# Redesigning a minibinder against a COQ10 START domain protein

The target was the coenzyme Q-binding protein COQ10 START domain-containing protein from Aspergillaceae.

Target sequence: MIETQVEIAAPPSKVREVLLDFSKYPEWHVSTFHLLKAKNSTKTLATLIPGDVICCGIDGMKFDAKITENSENLFQWQGPPVAGLVAGLHSFYILSTKDGSATILKQTEEFTGALAFLMGPSLLGRKLVGQYRRFNADLKRRVEELESKDGTAAGAYNT

Starting minibinder: MLHIKVIVTNPDTGEERRVYYDVKDDPDIAIWIIETGIKAVEKHGVPFEEAVDLMEFLAYFLN

Structure prediction before any mutation:
Amino acid sequence: MIETQVEIAAPPSKVREVLLDFSKYPEWHVSTFHLLKAKNSTKTLATLIPGDVICCGIDGMKFDAKITENSENLFQWQGPPVAGLVAGLHSFYILSTKDGSATILKQTEEFTGALAFLMGPSLLGRKLVGQYRRFNADLKRRVEELESKDGTAAGAYNT
Amino acid sequence: MLHIKVIVTNPDTGEERRVYYDVKDDPDIAIWIIETGIKAVEKHGVPFEEAVDLMEFLAYFLN
């Protein structure tokens, strides 16, 4: 299983809002995730429900996946099987810290199928570890920048 | 760096697919990708187009 995480100095709702607004990605993330769009043009990433299709462009891979969860603390899709032999379950866990003022963002990929053993974090999956860590860092930077501009974090220190 | 292009012809339609792999370390990786595609067809009954999709998947992660 691929597992990466970062702590973001903002509430989970802010992290989720930025994560799901793909229209703004060119402002802060221009590499790995270059397409995330609801297949149904009447929907947004935020309004997708389990069973809906998300069109993904992730580095050199482009595919349609099925949403499995879209809640306040989990955004998750099931990638299609490749030749019926390997498929990835992609998760963004958006977890509150104890005091609710910060977020633990966990980005994971679980591979299933006869060739799933090849996708370990020290094997073929190591490429994903680097990509997901870079995304996590970009998201952290963007969210924390926005949080400081909104004055939400500065409200306790505003004189 | 060795740029490998594998051209695979669909035996039923005559259509060609191309798989690209840039050898960084070990040229036997390209051979392994080809062998894996062949095994998918021969041992697992995978349709030609899906076997090529698998080869492209492997080439992406091995680059």

Every structure and outcome here came from computer prediction, and none was measured in an experiment.

## Step 1: E42K/E56K/L62I

E42K/E56K/L62I was predicted to stabilize the complex. Neither the binder's position 42, in helix 1, nor 56, in helix 2, held a steady contact with the target before or after the charge reversal. Near the end of helix 2, L62 had rested against the target's L124, which isoleucine only grazed. Elsewhere, the binder's H44 gained a contact with target L85. These small shifts did not single out a cause, and all three replacements went into the template, the design on which the next step was built.

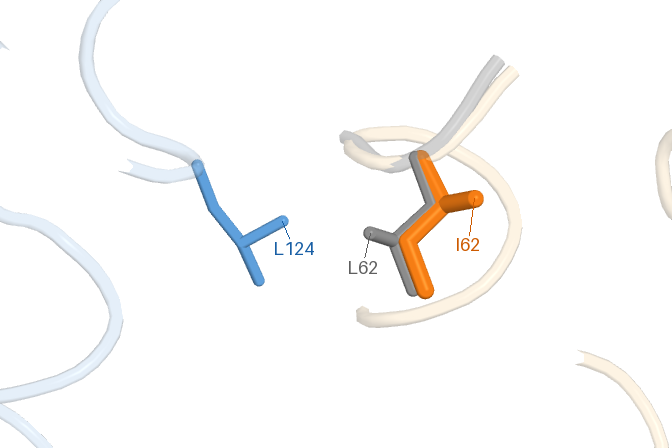
L62I beside target L124, with the old side chain in gray, the new one in orange and the target in blue. Each close-up shows one of several predicted models, with close polar atoms joined by dashes; the description keeps to bonds found in a majority of the models.

## Step 2: W32L/F61K

W32L/F61K was predicted to destabilize the complex severely, and the binder could no longer be placed reliably. In the template, W32 in helix 1 lay against target L118, while F61 in helix 2 nestled among the target's M61, M119, L124, K127 and L128. Putting a charge into that mostly oily site was a likely liability, although the smaller residue at 32 may have contributed.

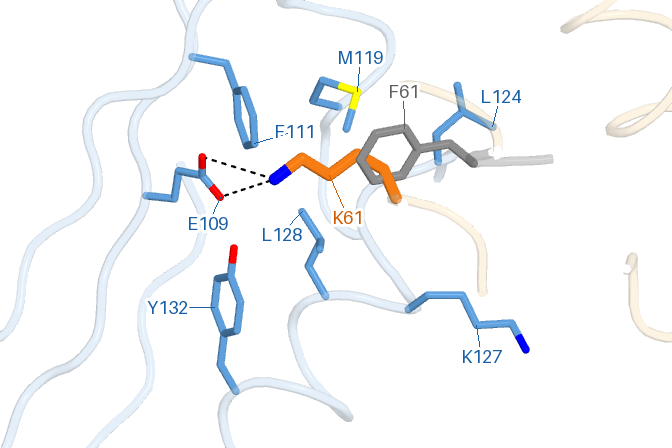
F61K with target residues including M119, L124, K127 and L128.

## Step 3: H44Y/V46Y/Y60D

With H44Y/V46Y/Y60D came a large predicted loss of stability and no dependable binding geometry. The binder's H44 and loop residue V46 had covered target L85, with V46 also meeting A83. Its Y60, in helix 2, had lain along the target's D59, G60, M61 and K127, hydrogen bonding to D59 and Q131 and making a backbone hydrogen bond with K127. Aspartate probably lacked the reach for this role and risked repelling D59. The new tyrosines may also have been too bulky.

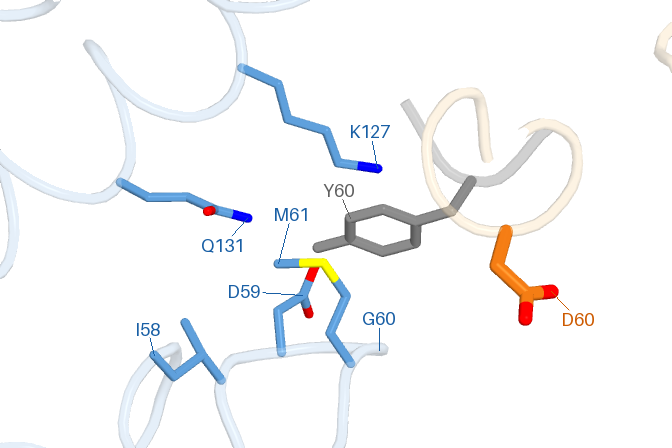
Y60D, laid onto the earlier design's pose, near target D59, G60, M61, K127 and Q131.

## Step 4: W32M/E50Q/F57K

W32M/E50Q/F57K was expected to destabilize the complex sharply, leaving its arrangement uncertain. In helix 2, E50 had touched target A83, and F57 had sat against the target's V82, V86 and M119. Those nonpolar neighbors offered nothing to offset a lysine's charge. That made F57K a plausible culprit, though it could not be separated from E50Q or from losing the W32 ring beside target L118.

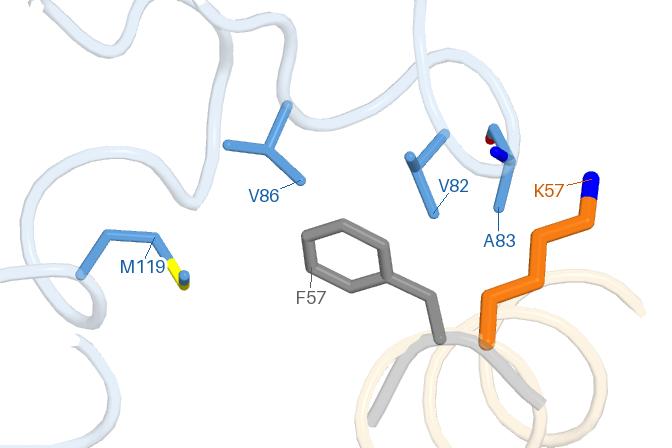
F57K with target V82, A83, V86 and M119.

## Step 5: E50H/L54I/Y60W

The prediction for E50H/L54I/Y60W was a much less stable complex, with no trustworthy placement. The binder's E50 and L54, a helical turn apart, had both met target A83, and L54 also reached V82 and L115. Isoleucine kept the oily character but changed the branching. Tryptophan at 60 kept an aromatic ring but lacked the tyrosine hydroxyl, which may have upset the hydrogen bonds to target D59 and Q131.

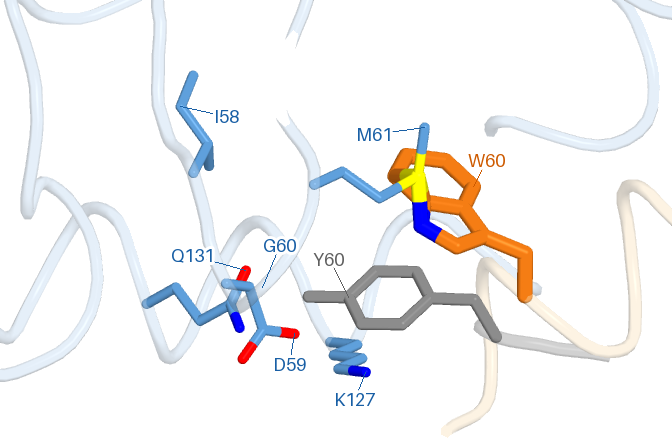
Y60W among target residues including D59, M61, K127 and Q131.

## Step 6: F61V/N63W

F61V/N63W strongly destabilized the modelled complex, and no reliable structure of it emerged. Valine was hydrophobic, but probably too short to fill the space F61 had occupied between target M61 and L128. The binder's terminal N63 had only brushed target K127, and a large ring there did not rescue the design.

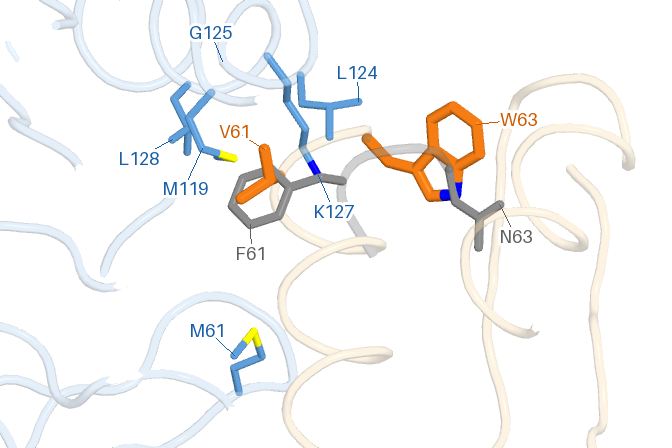
F61V/N63W with target M61, M119, L124, K127 and L128.

## Step 7: F57W/F61V

A steep drop in stability was predicted for F57W/F61V, and the binder's position was unresolved. The two phenylalanines had lined one face of helix 2, both touching target M119. Enlarging one and shrinking the other roughly conserved their combined bulk, so the result suggested that the placement of that bulk mattered.

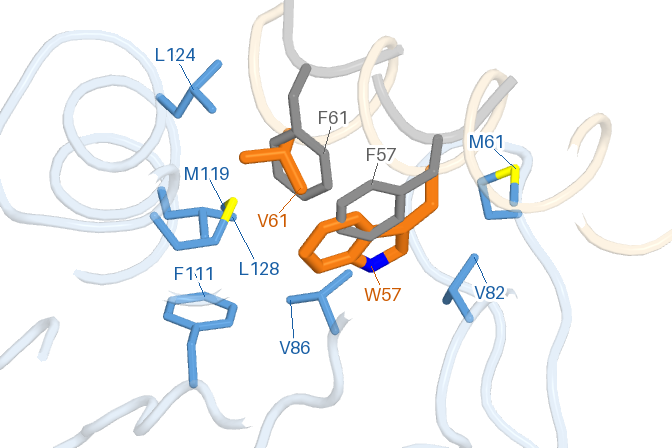
F57W/F61V near target M61, V82, V86, M119, L124 and L128.

## Step 8: F57N/Y60R/F61K

F57N/Y60R/F61K was computed to destabilize the complex greatly, without a credible binding mode. It removed all the aromatic rings from this stretch of helix 2. Asparagine and lysine were poor chemical matches for the oily surface around target V86, M119 and L128. Arginine might in principle have paired with target D59, but it would also have brought positive charge close to K127.

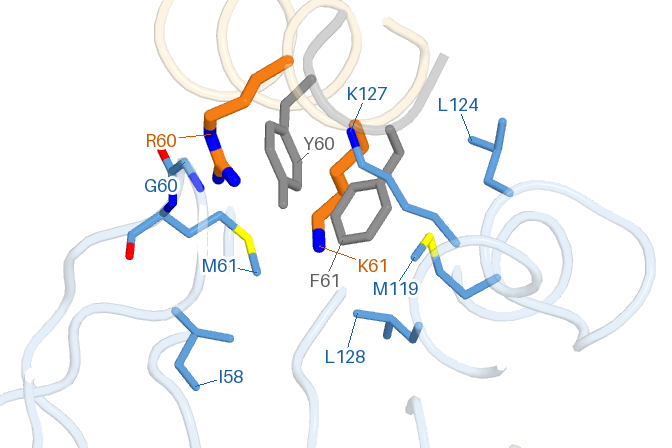
Y60R/F61K, laid onto the earlier design's pose, near target M61, M119, L124, K127 and L128.

## Step 9: L58R/Y60E/F61L

L58R/Y60E/F61L left the complex far less stable in the prediction, and its geometry in doubt. The binder's L58, in helix 2, had been in slight contact with target L118 and L124, unpromising partners for arginine. Glutamate at 60 put an acid near target D59, and leucine at 61 kept the hydrophobicity without the flat ring. Any of these could have hurt, and the step 1 design remained the template.

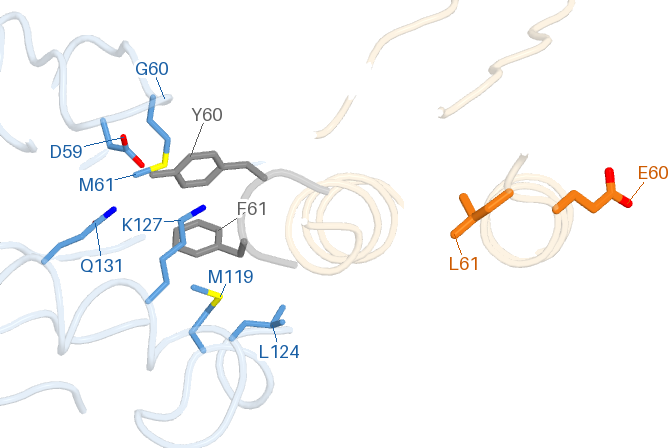
Y60E/F61L, laid onto the earlier design's pose, with target D59, M61, M119, L124, K127 and Q131.

## Step 10: W32I/D53R/L54V

W32I/D53R/L54V was predicted to stabilize the complex substantially. Isoleucine at 32 gave up the contact with target L118, and position 53 in helix 2 skimmed target V82 as either residue. Where L54 had pressed against the target's V82, A83 and L115, valine touched them, and L85, only lightly.

New contacts appeared on helix 1, with I33 meeting target L118 and L124 and T36 meeting F117. One reading was that less bulk let that helix settle closer to the target. This design became the template.

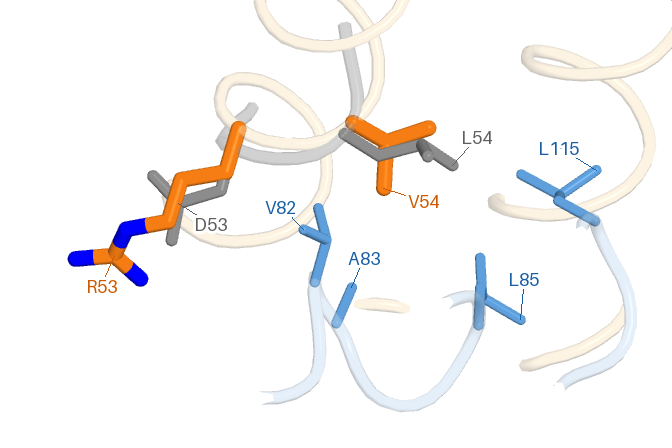
L54V/D53R with target V82, A83, L85 and L115.

## Step 11: V41L/V54K

For V41L/V54K, the prediction was heavy destabilization, with no well-defined complex. The binder's V41, in helix 1, had just reached target L85, as had V54. Both replacements lengthened side chains in that region, so crowding was possible. Lysine also brought a charge to the nonpolar patch formed by target V82, A83, L85 and L115.

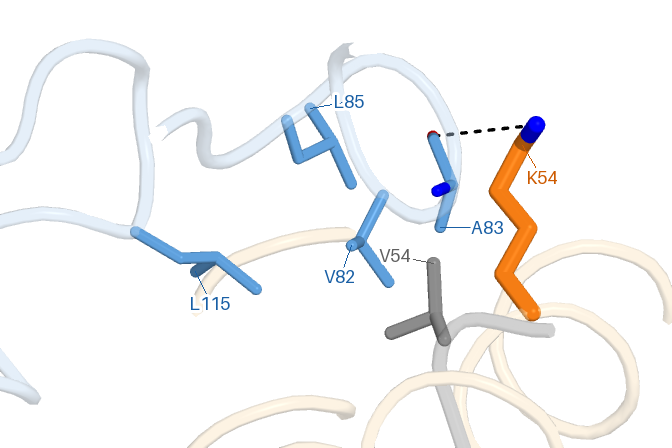
V54K beside target V82, A83, L85 and L115.

## Step 12: T36S/E50K/I62L

T36S/E50K/I62L was predicted to destabilize the complex markedly. The binder's T36 had touched target F117 and L118, whereas serine, a methyl group smaller, kept only L118. Lysine at 50 still lay against target A83 but lost the hydrogen bond E50 had made to its backbone. Leucine at 62 restored a fuller contact with target L124, which was evidently not enough to carry the design.

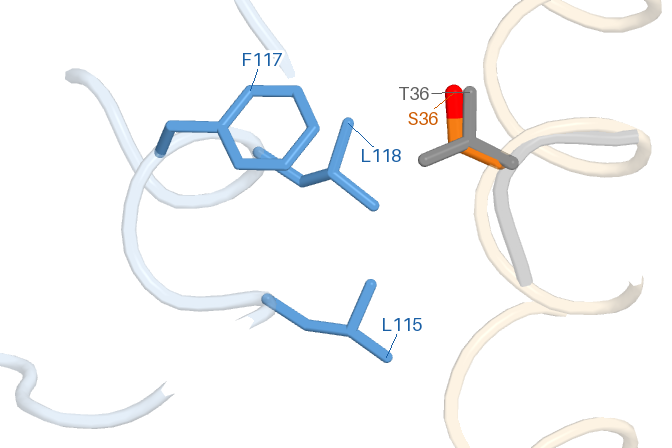
T36S with target L115, F117 and L118.

## Step 13: I32W/R53D

I32W/R53D, which restored two starting residues, was predicted to stabilize the complex. I32 had made no lasting target contact, but tryptophan spread across the target's F117 and L118, probably a good use of its broad ring. Position 53 stayed at the fringe of target V82. The binder's E50 lost its hydrogen bond to the A83 backbone, so that bond appeared dispensable.

This became the template. It differed from the step 1 design only by L54V, which tied the large predicted gain between them to that replacement.

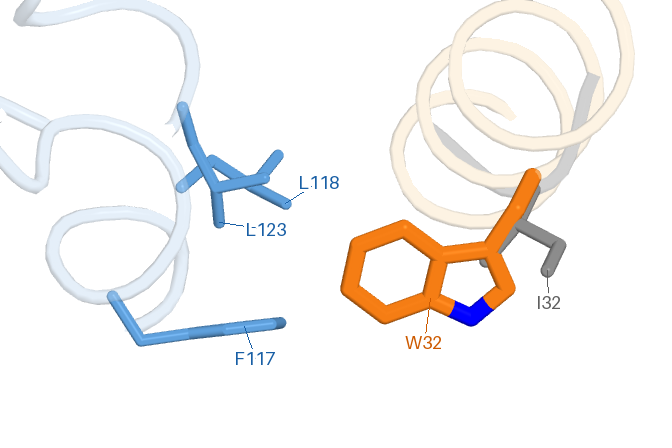
I32W with target F117, L118 and L123.

## Step 14: F57W/F61V

Applied to this newer template, F57W/F61V was predicted to destabilize the complex considerably. This time the contacts could be read. W57 kept the target's V82, V86 and M119 and added M61 and L115. V61 kept target M119 and L124 but lost M61, K127 and L128. The binder's neighboring Y60 also lost its hydrogen bond to D59 and its packing against K127. The wider reach at 57 apparently could not offset the disruption around 60 and 61.

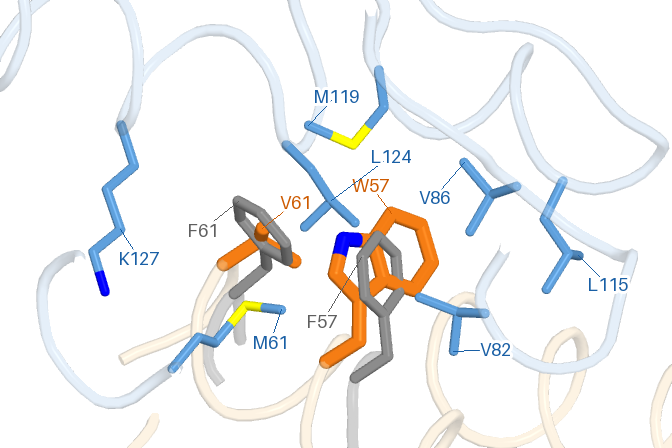
F57W/F61V among target M61, V82, V86, L115, M119, L124 and K127.

## Step 15: W32I/V46L/V54F

The complex was computed to be much less stable with W32I/V46L/V54F. Isoleucine at 32 surrendered target F117 and L118, and the binder's T36 also lost F117. Leucine at 46 only grazed target A83 and L85, where valine had sat firmly against A83. F54 made fuller contact with target A83, L85 and L115, and the binder's D26 gained a salt bridge with target R126. Despite these additions, the large ring may have propped helix 1 away from its partners.

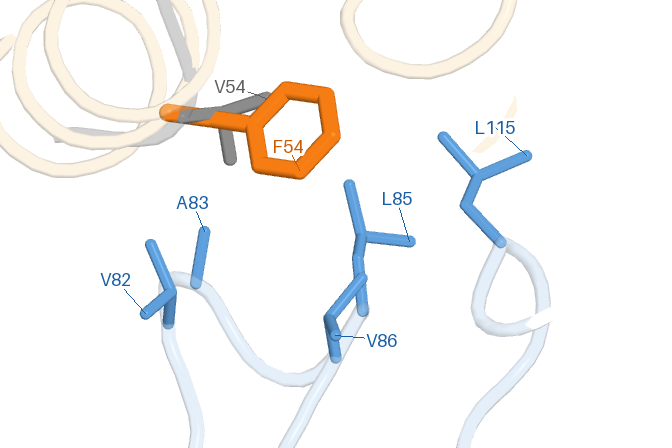
V54F with target V82, A83, L85, V86 and L115.

## Step 16: I33L/D53Y/I62Y

I33L/D53Y/I62Y was predicted to destabilize the complex by a wide margin. Leucine at 33 kept the contacts with target L118 and L124. Y53 merely skimmed target V82, as aspartate had, and Y62 brushed R126 as well as the L124 that isoleucine had grazed. The binder's W32 even gained target L123. The contacts did not explain the loss.

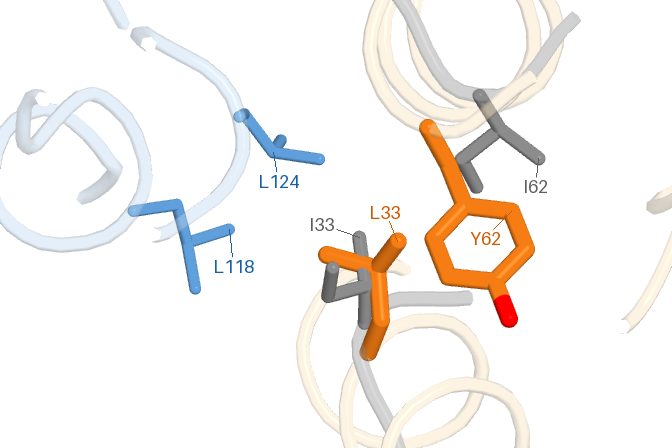
I33L/I62Y beside target L118 and L124.

## The final design

The best design overall came from step 13 and carried E42K/L54V/E56K/L62I. It was predicted to form a far more stable complex than the starting minibinder, with a confidently modelled interface.

Final sequence: MLHIKVIVTNPDTGEERRVYYDVKDDPDIAIWIIETGIKAVKKHGVPFEEAVDVMKFLAYFIN

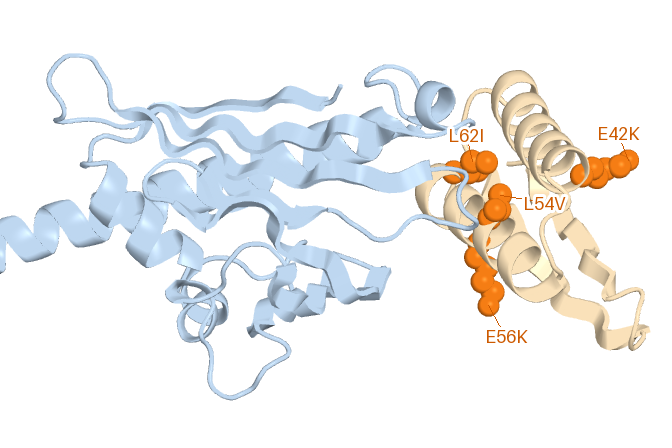
The whole final complex, with the target in pale blue, the binder in pale orange and side chains that differ from the start as orange spheres.

## What this target wants from a binder

The predictions favored an aromatic face on helix 2: F57 against target V82, V86 and M119, and F61 among target M61, M119, L124, K127 and L128. Between them, Y60 offered both a ring and hydrogen bonding to target D59 and Q131. Every design that altered one of these fared far worse, although none was changed alone.

On helix 1, the favored arrangement had a broad W32, a hydrophobic I33 and a methyl-bearing T36 covering the patch formed by target F117, L118 and L124. The binder's small A40 met target L115, H44 met L85, and V46 and E50 lay against A83.

The best-isolated preference was at binder position 54, where a small, nonpolar valine was predicted to beat leucine despite touching the target less. The predictions argued against charge or extra bulk there, against polar residues at 57, against smaller or charged residues at 61, and against giving up the tyrosine at 60.